Mutating an antibody Fv against a DUF488 domain-containing protein

The target was a bacterial DUF488 domain-containing protein.

Target sequence: MDLFTIGFTQTSAEEFFESLKKNHIKTLIDVRLNNSSQLAGYAKKNDLKYFLKALCDIHYVHILDLAPTKEMLDQFKKQKNMSWIEYEQSYLNLIDNRKIEKKLSPELFENGCLLCSEKKPHHCHRRVLAEYLNEKWGDIRIKHL

Starting heavy and light chains, each numbered sequentially: VH: QVQLQQSGPELVRPGASVKMSCKASGYTLTKRFMHWVKQRPGQALEWIGMIRMSNGRFTLNQKFRGKATLNVDKSSNTAYMQLSSLTSEDSAVYYCARLSDPSSYWGQGTTLTVSS VL: DIQMTQSPASLSASVGETVTITCRASENIIKLLTWYQQKQGKSPQLLVYNGDKLAEGVPSRFSGSGSGTQFSLKINSLQPEDFGGYFCQHGLSKSQTFGGGTKLEVK

Every structure and binding effect here came from computation, so treat them as plausible estimates that nobody measured.

Round 1. With heavy K31H and light S93L introduced, predicted affinity fell. Heavy K31, in CDR-H1, had rested against target M1 near the like charge of target R141, while light S93, in CDR-L3, had only grazed target K103, L104 and S105. The variant could not be placed reliably, so neither mutation could be singled out. The starting design remained the parent.

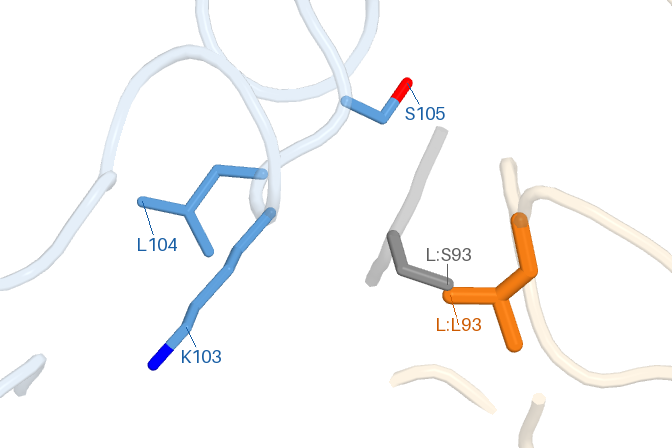
Light S93L laid onto the parent's pose beside target K103, L104 and S105, with the old side chain gray, the new one orange and target residues blue. Here and below, any dashes link polar atoms that lie close in one sampled model; the discussion ignores those that don't recur across predictions.

Round 2. If tested, heavy F33H with heavy D101Y should come out behind the parent. F33, in CDR-H1, had lain against target P106 and E107, and D101, in CDR-H3, against target K26. No dependable pose emerged. A polar histidine may have been a poorer partner for the proline ring, but the tyrosine could equally have been responsible. Both were dropped.

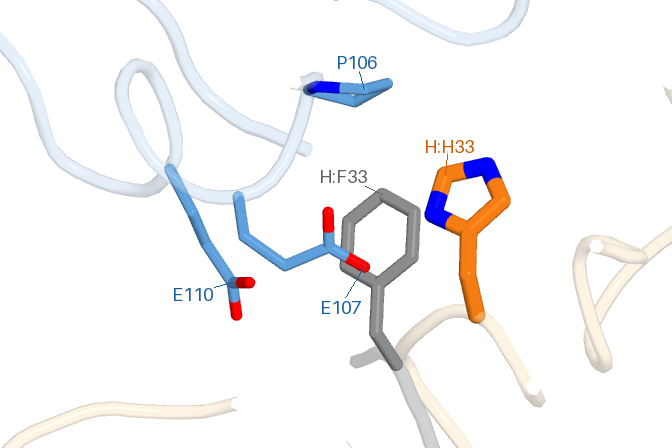
Heavy F33H with target P106, E107 and E110.

Round 3. Relative to the parent, heavy D101S with light I30N strengthened the modelled association. The smaller heavy S101 only brushed target K26, and light position 30, in CDR-L1, shifted its contact from target I63 to V61 on the same strand. Heavy S100 also stopped leaning on target E107. These contacts offered no clear reason for the gain. The pair became the new parent.

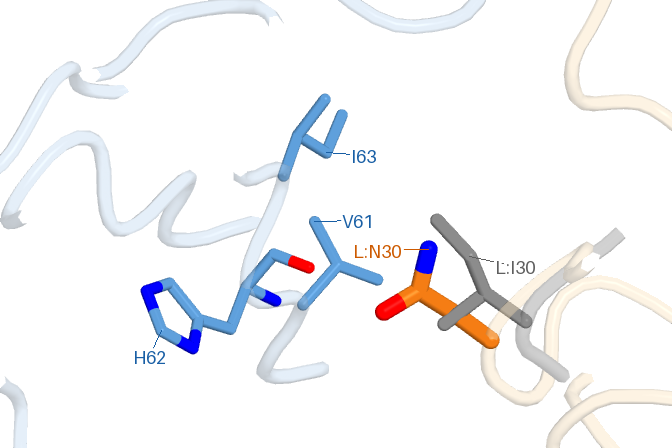
Light I30N with target V61, H62 and I63.

Round 4. For light K53N, the computed verdict was a badly impaired binder. This CDR-L2 lysine had made only glancing contact with target D57, I58 and H59, yet without it the model found no convincing pose. Attraction between its positive charge and target D57 may have mattered more than the sparse contact suggested. The lysine stayed.

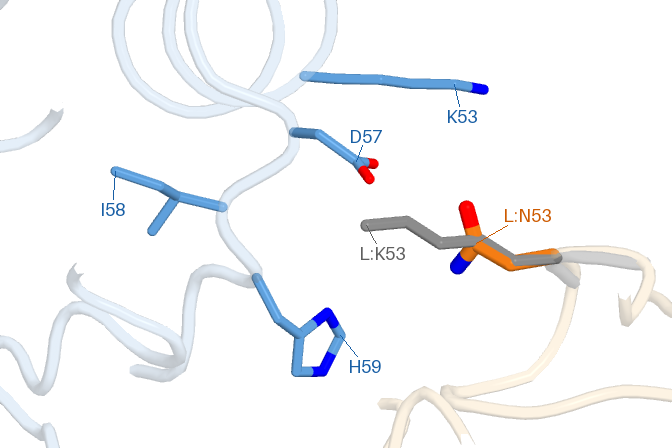
Light K53N laid onto the parent's pose near target K53, D57, I58 and H59.

Round 5. Light N30Y with light K31F was predicted to improve binding. Y30 kept the contact with target V61 and added a hydrogen bond to the backbone of target H62. Light K31 had sat near the like charge of target K49, whereas F31 settled against target T27, H59 and V61. Covering this strand surface with rings while removing a repulsion plausibly helped.

Elsewhere, light L32 left target V61, heavy F33 moved from target E107 to W137, and heavy N55 took over from heavy R57 in bonding to the target W137 backbone. Both mutations were carried forward.

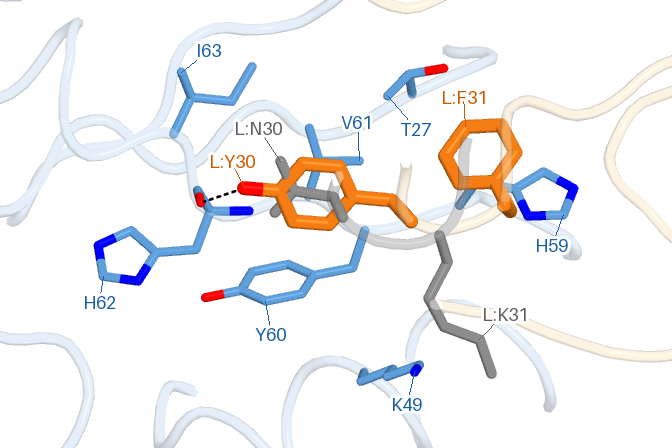
Light N30Y and K31F with target T27, K49 and the H59 to I63 stretch.

Round 6. Predicted binding strength for heavy S100H with light K94L seemed lower than for the parent. Heavy S100, in CDR-H3, had hydrogen-bonded to target E110, but the bulkier histidine merely skimmed target E107. In CDR-L3, light L94 touched target K102 and L104 but lacked the main-chain hydrogen bond that K94 had made with target K103. Either lost bond could have contributed, and the parent stood.

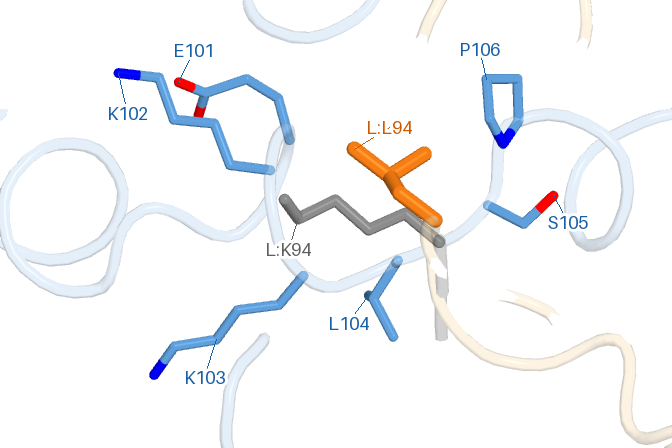
Light K94L with target residues E101 to P106.

Round 7. Once light G91S and light S95P were introduced, modelled affinity rose. G91 had hardly reached target S105, whereas S91 bonded to it through its own backbone. Position 95 had no lasting target contact before or after. Nearby, the light S93 backbone also engaged target S105, and light K94 gained contact with target L104 and a bond to the target E101 backbone. Replacing a flexible glycine and adding a proline may have held CDR-L3 in a better shape. Both were kept.

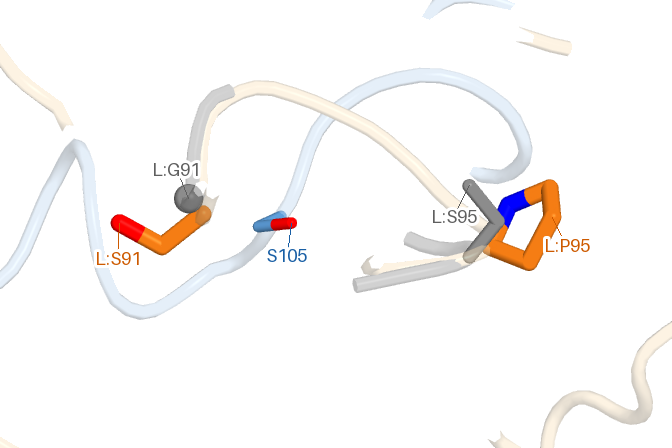
Light G91S and S95P with target S105.

Round 8. Heavy N55D with light K94V would be expected to finish far behind the parent. In CDR-H2, heavy D55 lost the asparagine's bond to the target W137 backbone, and heavy R52 lost its bond to the target D139 backbone. Aspartate cannot donate to a carbonyl as asparagine can, and it may have been repelled by target D139. Light V94 retained the main-chain bond with target K103 but gave up target E101 and L104. The blame could not be divided, and neither was kept.

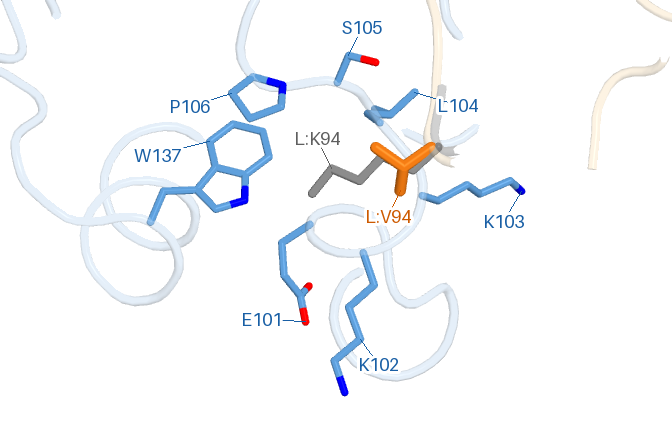
Light K94V with target E101 to P106 and W137.

Round 9. Compared with the parent, heavy R57K plus light S91D weakened the predicted association. In CDR-H2, R57 had bonded to the backbone of both target E135 and K136 near a helix end, while lysine reached only E135, perhaps for want of arginine's broad set of donors. Light D91 kept its backbone bond to target S105, but light Q96 lost its own bond there and light K94 let go of target E101 and L104. The parent was retained.

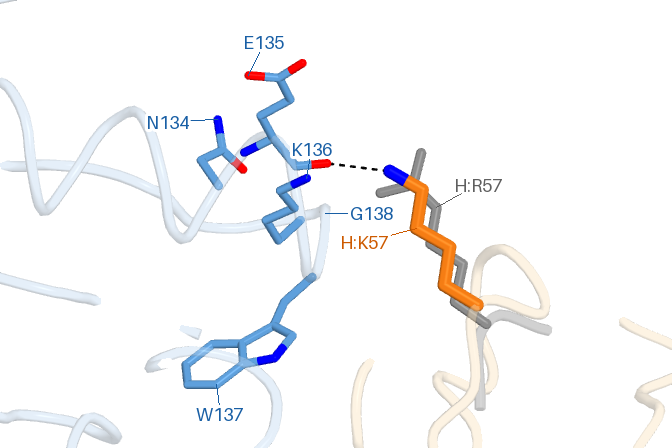
Heavy R57K with target residues N134 to G138.

Round 10. Light Y30K was judged by the model to be an impaired binder. Lysine touched target V61 and bonded to the target H62 backbone just as tyrosine had, so the contacts alone did not explain the drop. A rigid ring may simply have covered the strand better than a flexible, charged chain. Y30 stayed.

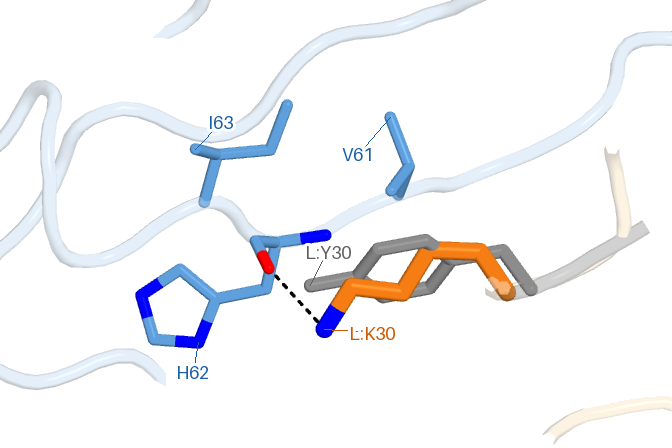
Light Y30K with target V61, H62 and I63.

Round 11. Heavy S101Y with light S93G was computed to impair binding. Heavy position 101 bonded through its backbone to target K26 with either side chain. Light G93, however, lost the backbone bond to target S105, while light K94 slipped off target L104 and light Q96 lost a bond to target E107. Glycine may have loosened CDR-L3, although a cost from the tyrosine could not be excluded. Both were discarded.

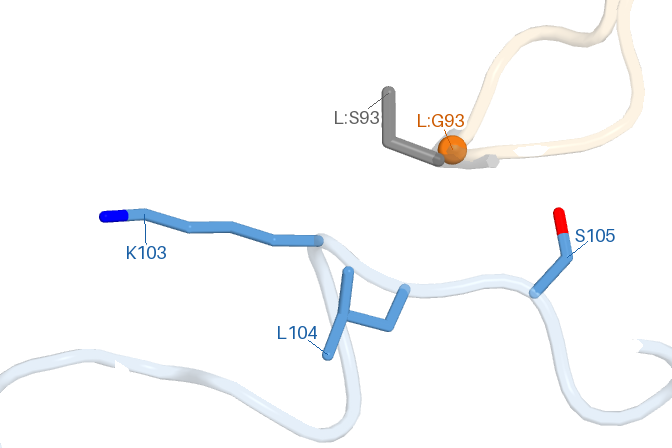
Light S93G with target K103, L104 and S105.

Round 12. For light K94L alone, predicted binding looked stronger than for the parent. Leucine gave up the bond to the target E101 backbone, but it lay along target K102, K103, L104 and S105 and preserved the main-chain bond with K103. Heavy S54 lost a bond to target D139. A nonpolar side chain probably suited the leucine and lysine stems here, and it removed a positive charge beside those lysines. The round 6 result may therefore have reflected heavy S100H, or a CDR-L3 that still lacked S91 and P95. This variant became the parent.

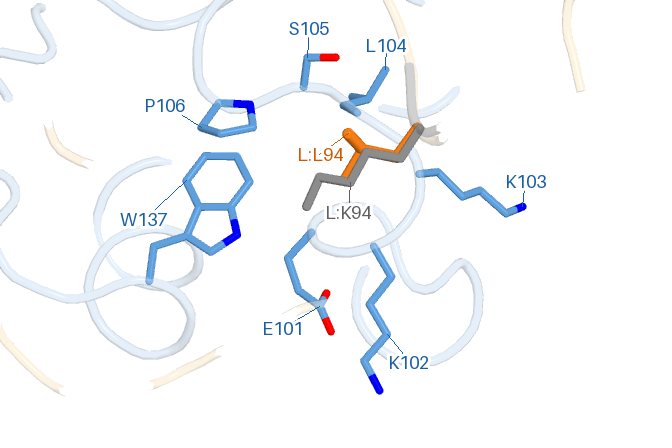
Light K94L with target E101 to P106 and W137.

Round 13. With light Y30I and light S93R in place, computed affinity dropped. I30 held on to target V61 but lost target I63 and the H62 backbone bond, which its side chain could not form. R93 kept the backbone bond to target S105, touched target L104 and added a salt bridge with target D65. Those additions apparently did not offset the losses, and the parent was unchanged.

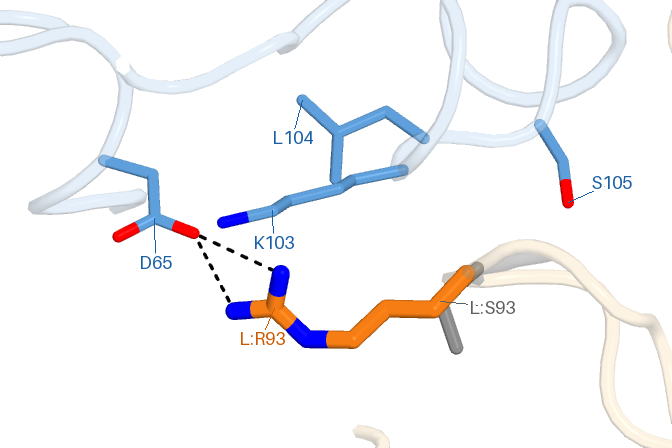
Light S93R with target D65, K103, L104 and S105.

Round 14. In a test, heavy N55L with light F31N should trail the parent. Heavy L55 touched target D139 but could not bond to the target W137 backbone. Light N31 gained hydrogen bonds to target H59 and the Y60 backbone while losing the ring's contact with target T27 and V61. Heavy F33, R57 and S100 also lost their holds on target W137, E135 and E110, respectively. Both mutations swapped the chemistry of a contact, and either may have hurt. Neither was adopted.

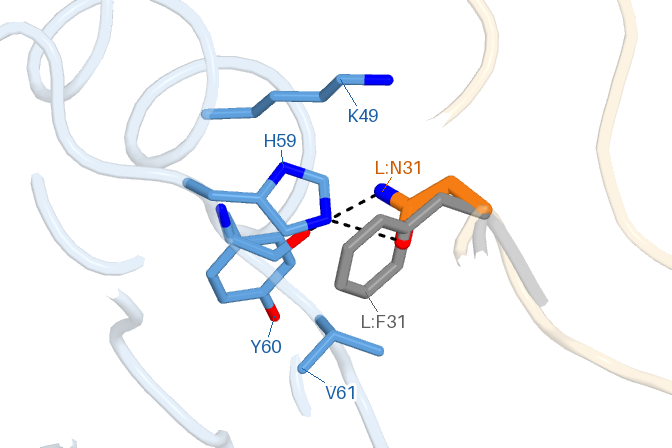
Light F31N with target K49, H59, Y60 and V61, with the old binder laid onto the new pose.

Round 15. Against the parent, light L92I with light L94V weakened the modelled association. I92 kept its main-chain bond with target S105 and picked up target L108. V94 stayed bonded to and in contact with target K103 but no longer reached target K102, L104 or S105. Valine was probably too short, though the isoleucine was not tested separately. Both were dropped.

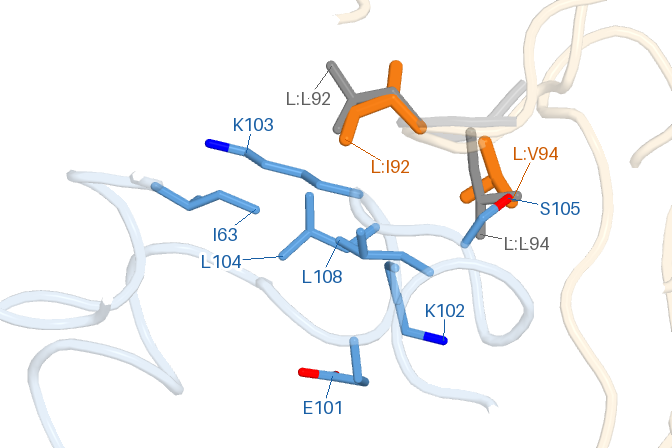
Light L94V and L92I with target I63, E101 to S105 and L108.

The best design came from round 12 and carried heavy D101S with light I30Y, K31F, G91S, K94L and S95P. It was predicted to bind far better than the starting design, with a confidently modelled interface.

Final sequences: VH: QVQLQQSGPELVRPGASVKMSCKASGYTLTKRFMHWVKQRPGQALEWIGMIRMSNGRFTLNQKFRGKATLNVDKSSNTAYMQLSSLTSEDSAVYYCARLSSPSSYWGQGTTLTVSS VL: DIQMTQSPASLSASVGETVTITCRASENIYFLLTWYQQKQGKSPQLLVYNGDKLAEGVPSRFSGSGSGTQFSLKINSLQPEDFGGYFCQHSLSLPQTFGGGTKLEVK

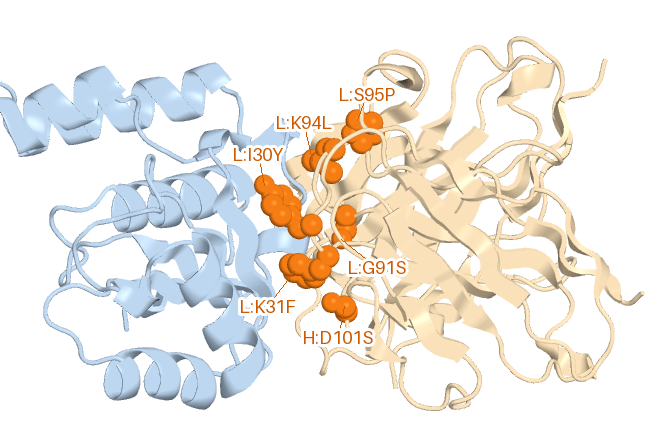
The whole final complex, with the target pale blue, the binder pale orange and side chains that differ from the start as orange spheres.

For this target, the predictions favored aromatic side chains at light 30 and 31, covering target T27, H59, V61 and I63, with tyrosine also bonding to the target H62 backbone. Along target K102 to S105, they favored leucine at light 94 and a CDR-L3 with S91, S93 and P95, whose backbone could bond to target K103 and S105. Light K53 was worth keeping, and it formed a salt bridge with target D57 in the final model.

On the heavy chain, the favored design offered hydrogen-bond donors at R52, N55 and R57 to the target backbone from E135 to D139. It also had F33 against target P106 and W137, H35 bonded to target E107, and small serines at 100 and 101 for target E110 and K26.

The clearest things to avoid were asparagine at light 53 and lysine at light 30. Evidence from paired mutations also argued, less firmly, against losing the donor at heavy 55, adding bulk at heavy 100 or 101, putting glycine at light 93 or shortening light 94 to valine.